The target is an archaeal protein containing a DUF424 domain. The site is largely a surface of strands, with hydrophobic residues bordered by charged loop and helix positions. The binder is an antibody Fv. All structures and outcomes here are computed, and none comes from a laboratory measurement.

Target sequence: MSWFFIKLHTSPNGVVLAVCDAELLGKTIEAEDGLKLEVSEKFYGGEKVDEEELIRLLSEASFSNLLGEKAVKIAIDNGFAHPNSVISFGGVPHLIIMHL

Starting design: VH: EVQLQQSGAELVRPGASVKLSCTASGFTITDAAIHWVKQRPEQGLEWIGRIVPSSGNTRYAPKFQDKATITADTSSNTAYLQLSSLTSEDTAVYYCTRFGNYPEGELDYWGQGTTLTVSS VL: DIQMTQTTSSLSASLGDRVTISCRASQDILLALNWYQQKPDGTVKLLIYYAFILESGVPSRFSGSGSGTDYSLTISNLEQEDIATYFCQQGYSGRITFGGGTKLEIK

Predicted structure:
């Protein structure tokens, strides 16, 4: 069973959905040259949801920002983005979706 | 409470070197990256570079590669900016700032600035 | 490097006005755009991060918009305390760059 943290950010341009694999919240990602970046609780730190709820939220968002292997895979497998849109940050998959 | 306290104003002659300091409180600099930003009068903000104190790794804007040296002393929780071969172009306010979190890439806390005046 | 352009360097407006400050990136920065306020005393604070999201404690009359290369900061119902210079900054690359700044004055 996979869990995700999600947070909805309301803006004049719509809702931004922030998602990370639950195990990543508050963890440090080590990038090139030893830069340590904390996975932001203010950006990702919200409700804990399962895969079914994540898929529902992705279908409603204006923009999505997904961090982690599990969250990114769900988005790709459910047709929200192409695999070519995934970038890597410190070995962690990252995906930004503009839901047109 | 996160704070970045910078050293006081400096008045120096052309050709000299200066070392500006930035002491953190409310966090440990080995948990962050510290950036330096230059602002000349009536001009915008220019990124100088940054240090990752845990590794000592630095990165500089090309314009500052031969001008600036950024260091850190983890035992005193302090980052430094050294500027060499000073000219009037180096007269500016210098800010230290903390790099925030992924994915924002924001600079979330700023020091008060240090005024450097280079005069003949 | 990624160039950030704020074409308006100075802007005058009246109290209560709605003002919009533009910022353009030389390439797509994928919403990694942040806005800063620099008060006349030199104090700099983060206003908006990730193009849209208000930093804690920032009044709701501030808002951000845009995507791709084109971004905007909007201040509705302008107040005296909003006299400042506003900078955009890209957080997309490891070599941070700022826009040239837009100085806002109350006439």
């Amino acid at each position: 069973m996979s869990w995700f943290f999600i947070k909805l950010h309301t803006s004049p341009n719509g809702v931004v959905l922030a998602v990370c694999d639950a195990e990543l919240l508050g963890k440090t990602i080590e990038a090139e040259d030893g830069l340590k970046l904390e996975v932001s609780e203010k950006f990702y730190g919200g409700e804990k949801v399962d895969e079914e709820e994540l898929i529902r939220l992705l279908s409603e968002a204006s923009f999505s920002n997904l961090l982690g292997e599990k969250a990114v895979k769900i988005a790709i497998d459910n047709g929200f983005a192409h695999p070519n849109s995934v970038i890597s940050f410190g070995g962690v998959p990252h995906l930004i979706i503009m839901h047109l | 409470e996160v704070q970045l306290q910078q050293s006081g104003a400096e008045l120096v002659r052309p050709g000299a070197s200066v070392k500006l300091s930035c002491t953190a409180s409310g966090f440990t600099i080995t948990d962050a990256a510290i950036h330096w930003v230059k602002q000349r009068p009536e001009q915008g903000l220019e990124w100088i570079g940054r240090i990752v104190p845990s590794s000592g790794n630095t990165r500089y804007a090309p314009k500052f590669q031969d001008k600036a040296t950024i260091t850190a002393d983890t035992s005193s929780n302090t980052a430094y900016l050294q500027l060499s071969s000073l000219t009037s172009e180096d007269t500016a306010v210098y800010y230290c700032t903390r790099f925030g979190n992924y994915p924002e890439g924001e600079l979330d806390y700023w020091g008060q600035g240090t005024t450097l005046t280079v005069s003949s | 490097d990624i160039q950030m352009t704020q074409t308006t360097s100075s802007l005058s407006a009246s109290l209560g006005d709605r003002v919009t400050i533009s910022c353009r990136a030389s390439q797509d920065i994928l919403l990694a755009l942040n806005w800063y306020q620099q008060k006349p005393d030199g104090t700099v604070k983060l206003l908006i991060y990730y193009a849209f999201i208000l930093e804690s404690g920032v009044p709701s009359r501030f808002s951000g918009s845009g995507s791709g290369t084109d971004y905007s900061l909007t201040i509705s119902n302008l107040e005296q305390e909003d006299i400042a210079t506003y900078f955009c900054q890209q957080g997309y690359s490891g070599r941070i760059t700022f826009g040239g700044g837009t100085k806002l004055e109350i006439k």

Antibody residues carry the prefix H: (heavy chain) or L: (light chain) and are numbered sequentially along each chain. Residues without a prefix, such as H94 or L37, belong to the target. At the outset, CDR-H3 lies against L37, F43 and F89, CDR-H2 meets D33 and L35, and CDR-L2 covers V16 and F63. Each variant is built on and compared with the current lead, initially the starting design.

Q: What happens with H:N101S + H:Y102F, both in CDR-H3?

A: Predicted stability is about unchanged, so the lead stays. Serine touches S40 as asparagine did. Phenylalanine keeps the tyrosine's contacts with L37, L67, F89 and H94 and adds Y44, but hydrogen bonds to H94 and the S40 backbone disappear, as does the salt bridge from H:E106 to K42. The ring apparently can occupy this site without its hydroxyl.

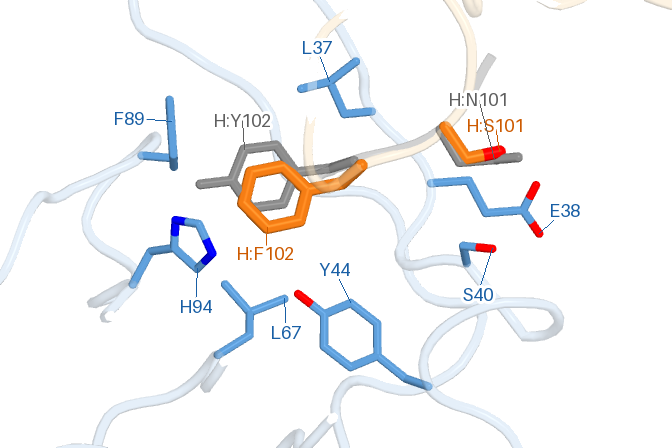
H:Y102F and H:N101S near L37, S40, F89 and H94, with old side chains gray, new ones orange and target residues blue. In every panel, a dashed line is a polar contact in that particular model; the text counts only contacts that most of the models share.

Q: How does H:D31E + H:V52Y fare?

A: It is predicted to destabilize the complex. In the lead, H:D31 in CDR-H1 grazes K36 and H:V52 in CDR-H2 rests on L35. The variant cannot be placed reliably, so its contacts are unknown. A tyrosine may be too bulky for the valine's spot.

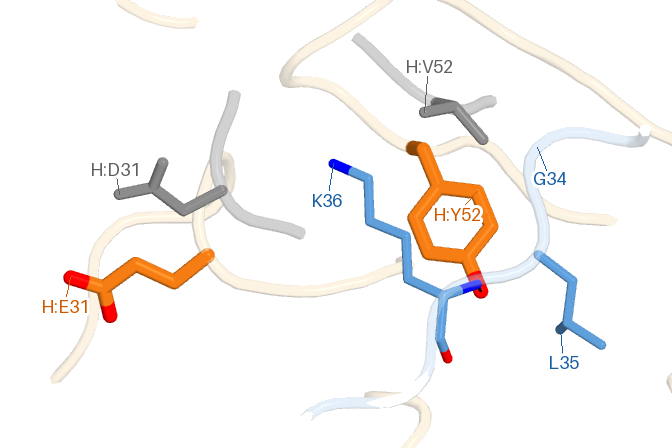
H:V52Y and H:D31E with G34, L35 and K36.

Q: What follows from H:E104G + L:F52S?

A: Destabilization is predicted, with no dependable binding geometry. H:E104 hydrogen-bonds to S40 and touches F43, while L:F52 in CDR-L2 covers S11, V16 and F63. Both replacements remove much of a side chain, and serine would probably leave the greasy V16 and F63 poorly covered.

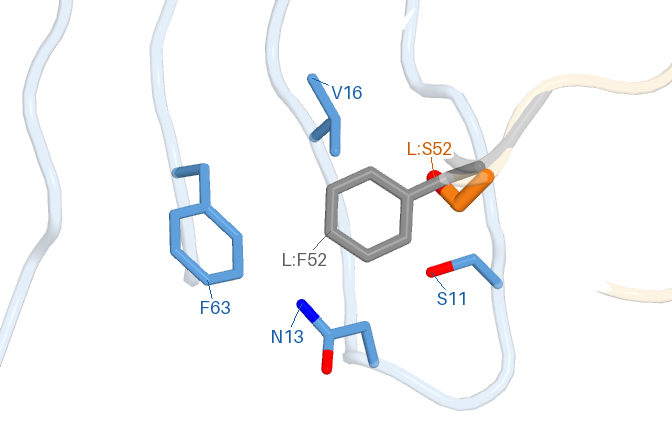
L:F52S beside S11, V16 and F63.

Q: And L:L30F + L:F52Y?

A: This pair is also predicted to destabilize the complex, and its placement is uncertain. L:L30 in CDR-L1 only brushes I96. A larger ring there, or an added hydroxyl near V16 and F63, could be responsible.

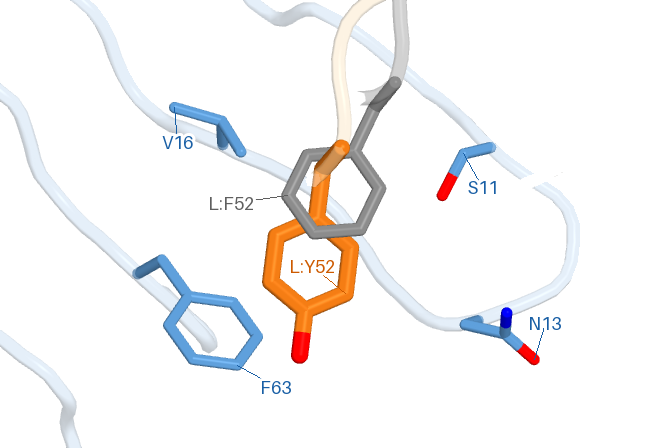
L:F52Y beside S11, V16 and F63.

Q: What is the effect of H:V52P + H:N57R + H:Y102P?

A: The complex is predicted to be destabilized, and no clear arrangement emerges. The mutations alter the contact with L35, the hydrogen bond from H:N57 to the D33 backbone, and the ring lying on L37, L67 and F89. Proline also lacks an amide hydrogen, which could disrupt the backbone pairing of H:102 with E38 and S40.

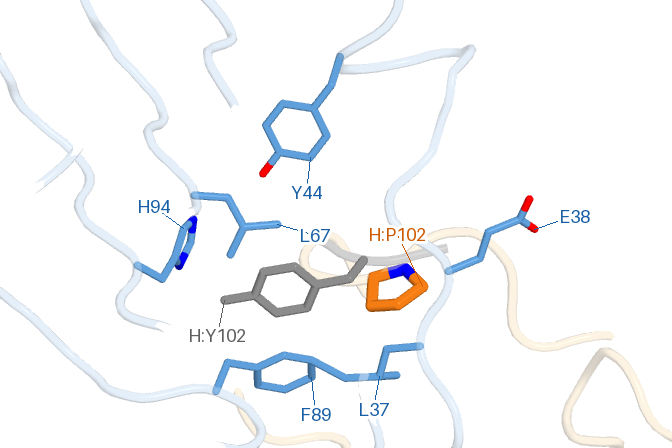
H:Y102P with L37, E38, L67 and F89.

Q: How does H:D31E + H:N101M compare with the lead?

A: It is predicted to destabilize the complex and has no trustworthy placement. H:N101 sits against S40, where a long methionine might crowd the loop. However, H:D31E has now appeared in two unfavorable variants and may share the blame.

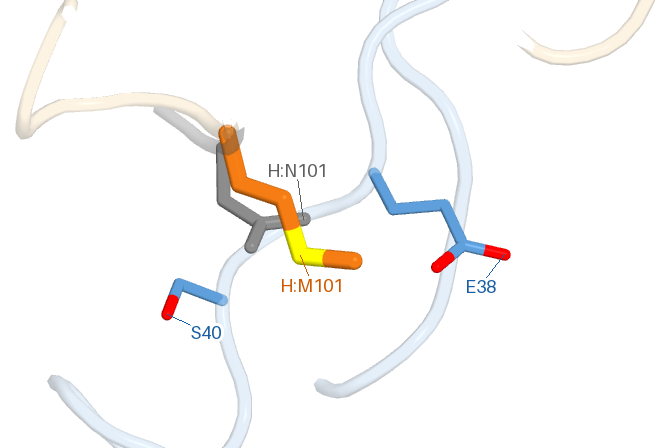
H:N101M next to E38 and S40.

Q: What comes of H:P103A + L:Y50E?

A: Strong destabilization is predicted, leaving the geometry unresolved. In the lead, H:P103 contacts F43 and Y44, and L:Y50 in CDR-L2 touches F43 and hydrogen-bonds to N65. Alanine probably loosens CDR-H3, while glutamate would put a charge against a mostly nonpolar surface.

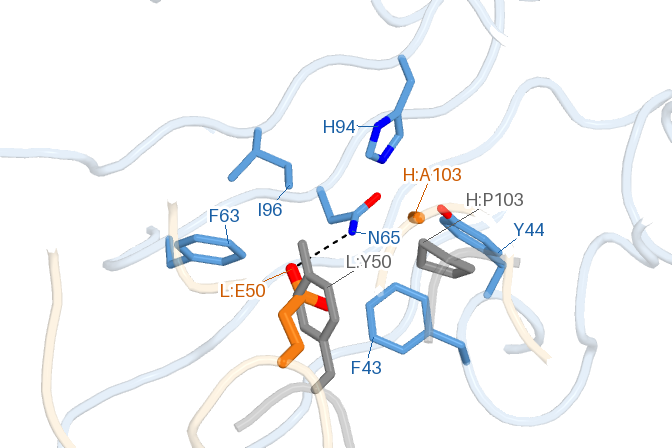
L:Y50E and H:P103A with F43, Y44, N65 and I96.

Q: What about H:R50N + L:Y50G?

A: These mutations are predicted to destabilize the complex, again without a reliable structure. Asparagine cannot reproduce the salt bridge from H:R50 in CDR-H2 to D33, and glycine offers nothing in place of the ring against F43. Either loss could matter.

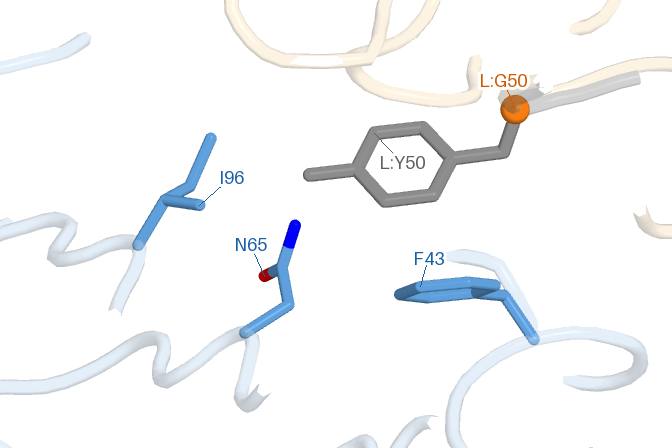
L:Y50G near F43, N65 and I96, with the variant superimposed on the earlier design's pose.

Q: Where does H:P103D + L:Y49H land?

A: It falls behind the lead, with predicted destabilization and an uncertain binding mode. Aspartate would bring a charge to the aromatic F43 and Y44, a likely mismatch. Histidine also shrinks the framework ring that lies along K42.

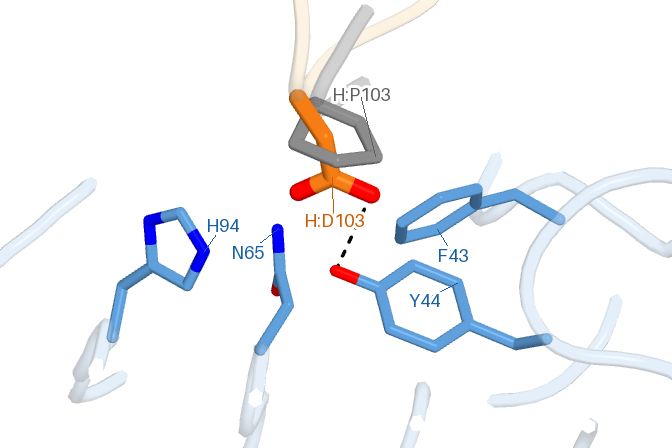
H:P103D with F43, Y44, N65 and H94.

Q: What does H:Y102F + L:A32N do?

A: It is predicted to stabilize the complex greatly and becomes the current lead. H:F102 retains the packing and backbone bonds of tyrosine, giving up the hydrogen bond to H94. L:N32 in CDR-L1 just reaches I96, whereas alanine had no consistent contact. Elsewhere, H:S54 bonds to the G34 backbone, L:Y50 packs against N65, and H:N101 eases off S40. H:Y102F was neutral alongside H:N101S, so L:A32N may contribute, but neither is tested alone, and these modest changes do not explain so large a gain.

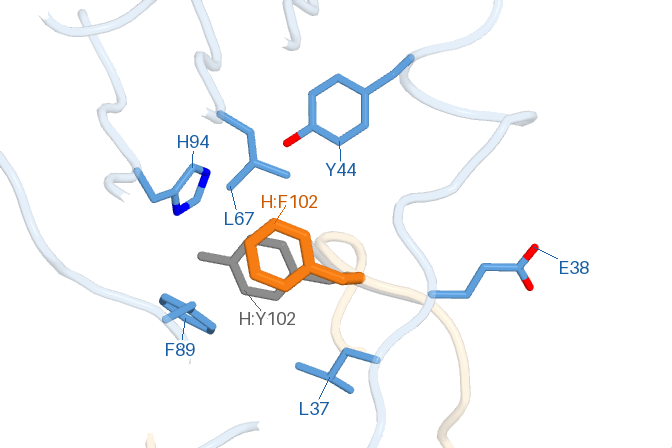
H:Y102F among L37, L67, F89 and H94.

Q: How does the new lead respond to H:V52I + L:F52L?

A: Destabilization is predicted. Isoleucine keeps L35 but loses G34, and H:F99 also comes off L35. Leucine trades S11 and V16 for F63, while the light framework gains contacts with N13. The extra methyl group at H:52 may disturb a close fit, though the two mutations cannot be separated.

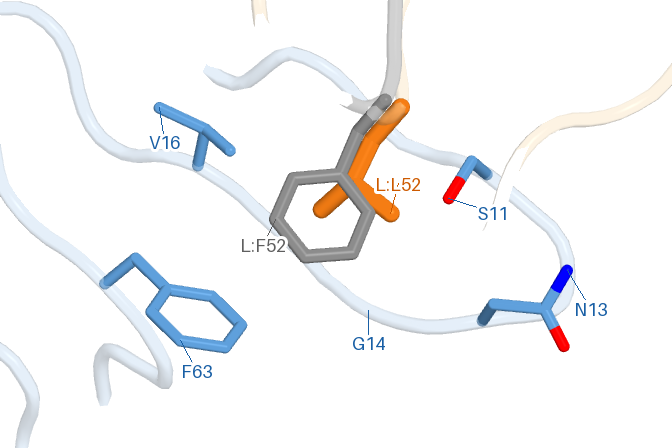
L:F52L with S11, N13, V16 and F63.

Q: What results from H:E104K + L:Y50F + L:F52L?

A: The trio is predicted to stabilize the complex and takes over as lead. L:F50 gives up F43 and the hydrogen bond to N65, but still packs against V16 and N65 and reaches I96. L:L52 now touches both V16 and F63. H:104 merely shifts from grazing K42 to grazing L37. Meanwhile, L:Y49 picks up F43, and H:F102 adds V39 and Y44 while losing its S40 backbone bond. Better nonpolar packing is a plausible cause, and the value of L:F52L seems to depend on its partners.

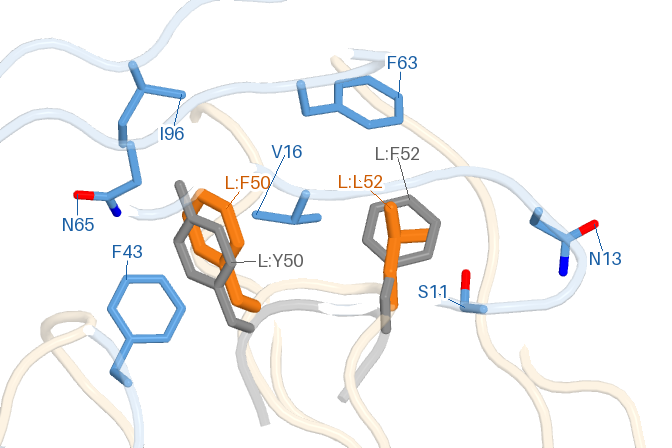
L:Y50F and L:F52L with V16, F63, N65 and I96.

Q: What is the outcome of H:R59K + H:N101G?

A: Stabilization is predicted, and both mutations are carried forward. H:59 in CDR-H2 stays in light contact with D33, and glycine no longer brushes S40. H:K104 gains F89, but H:G100 loses a backbone bond to E38. The contacts give no clear explanation, although glycine may let the loop settle more easily.

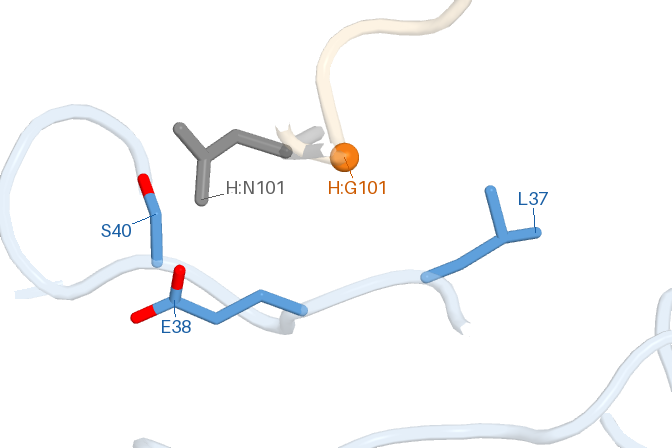
H:N101G beside L37, E38 and S40.

Q: What happens when CDR-H3 receives H:F99Y + H:F102G + H:P103M?

A: The complex is predicted to be severely destabilized. H:Y99 keeps L35 and L37, but H:G102 loses the ring's packing and the E38 backbone bond, leaving only a slight touch on L37. Methionine moves from the proline's place on F43 to L37, L67 and F89, and the salt bridge from H:E106 to K42 breaks. A flexible neighbor seems a poor substitute for the ring.

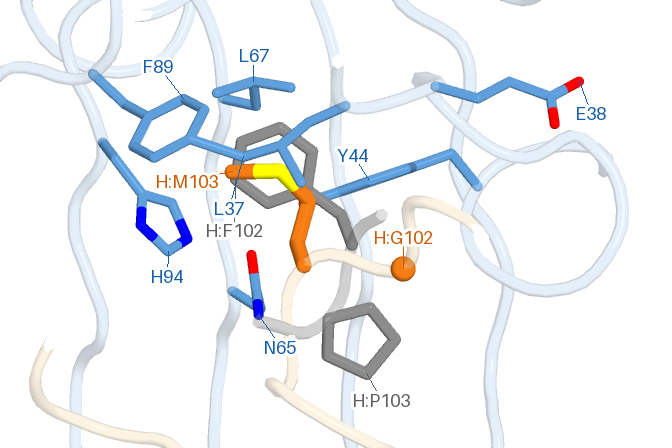
H:F102G and H:P103M with L37, E38, L67 and F89.

Q: How does H:N57K + L:L52F perform?

A: It is predicted to destabilize the complex sharply. Lysine touches D33, but forms no salt bridge and loses the asparagine's backbone hydrogen bond. Phenylalanine keeps V16 and F63 and adds N13, yet H:E106 and L:Y49 both leave K42. Since earlier leads accommodated L:F52, the cost may come from H:N57K or from the ring's changed surroundings.

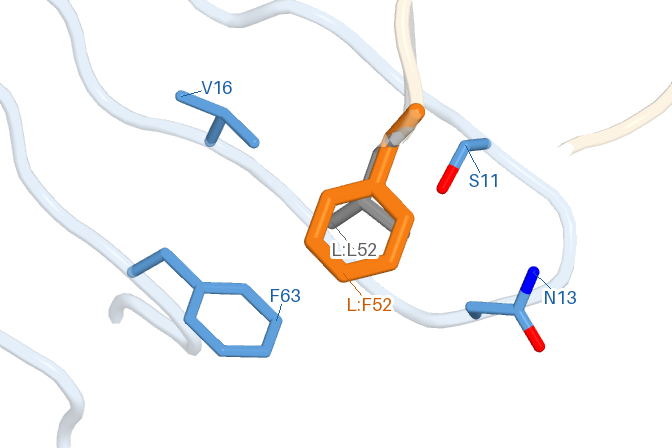
L:L52F with N13, V16 and F63.

Q: What about L:Y49F + L:L52Y?

A: A large destabilization is predicted. L:F49 keeps F43 but loses K42, and the salt bridge from H:E106 to K42 is again absent. Tyrosine at L:52 adds N13 to V16 and F63. The missing hydroxyl at L:49 or the extra bulk at L:52 may shift the binder away from K42.

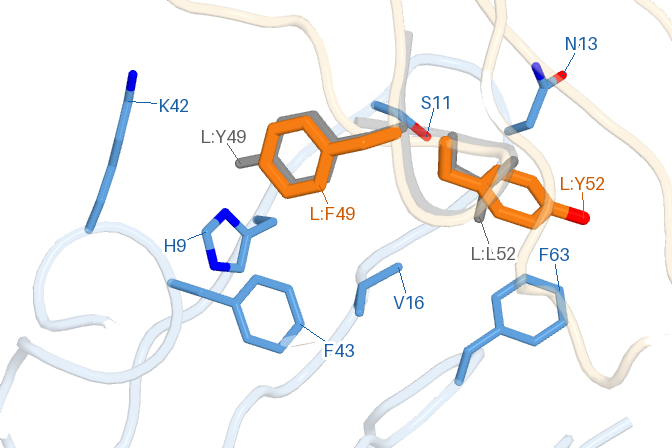
L:L52Y and L:Y49F with V16, K42, F43 and F63.

Q: What follows from H:S54D + L:G94S?

A: This variant is predicted to stabilize the complex and becomes the lead. In CDR-H2, serine only skimmed G34 and K36, whereas aspartate packs against K36 and forms a salt bridge with it. H:G100 regains its E38 backbone bond, and L:L52 reaches N13. The new charge pair is the likeliest cause. L:94 in CDR-L3 has no steady contact before or after, though it could act indirectly.

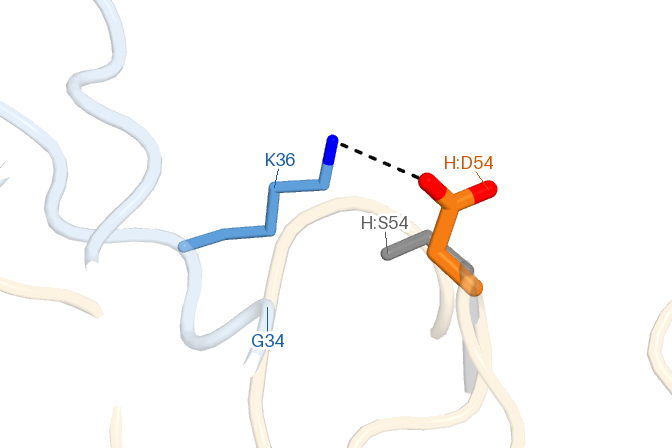
H:S54D with G34 and K36.

Q: How does H:F99I + H:F102H fare?

A: It is predicted to destabilize the complex heavily, so the lead stays. Isoleucine loses L35 and L37. Histidine touches F43 and Y44 but leaves L37, V39, L67, F89 and H94, and the backbone bonds to E38 and S40 vanish. The smaller, more polar ring probably suits this hydrophobic site poorly.

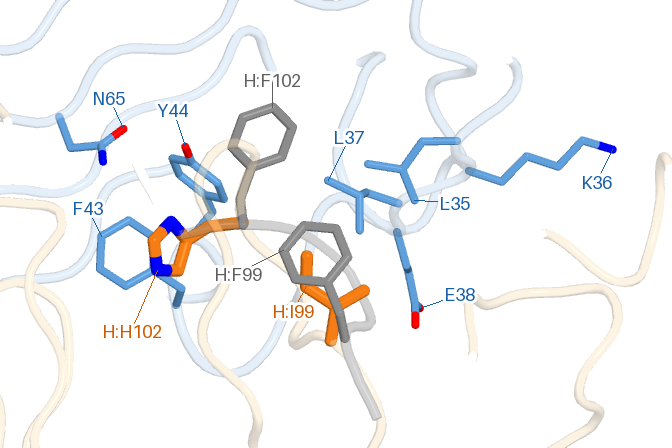
H:F102H and H:F99I with L35, L37, F43 and Y44.

The best design overall carries H:S54D + H:R59K + H:N101G + H:Y102F + H:E104K + L:A32N + L:Y50F + L:F52L + L:G94S. It is predicted to form a far more stable complex than the start, with a confidently modelled interface.

Final design: VH: EVQLQQSGAELVRPGASVKLSCTASGFTITDAAIHWVKQRPEQGLEWIGRIVPDSGNTKYAPKFQDKATITADTSSNTAYLQLSSLTSEDTAVYYCTRFGGFPKGELDYWGQGTTLTVSS VL: DIQMTQTTSSLSASLGDRVTISCRASQDILLNLNWYQQKPDGTVKLLIYFALILESGVPSRFSGSGSGTDYSLTISNLEQEDIATYFCQQGYSSRITFGGGTKLEIK

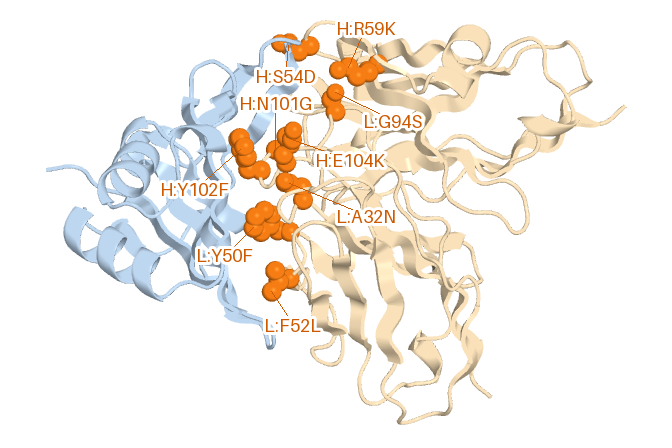
The whole final complex, with the target pale blue, the binder pale orange and side chains that differ from the start as orange spheres.

For this target, the predictions favor a hydrophobic center. Phenylalanine at H:102 fills the site around L37, V39, Y44, L67, F89 and H94, while the CDR-H3 backbone pairs with E38 and S40. An aromatic H:99 and a compact H:V52 cover L35, and H:P103 and L:Y49 meet F43. Nonpolar L:F50 and L:L52 suit the surface of V16, F63 and I96.

Around the rim, they favor complementary charges: H:R50 and H:K59 for D33, H:D54 for K36, and H:E106 and L:E55 for K42.

They disfavor variants that put glycine, proline or histidine at H:102, replace H:P103 or H:V52, remove the ring at L:50, put serine or tyrosine at L:52, or alter L:Y49 beside K42. Because every mutation is tested with others, these preferences remain inferences from combinations.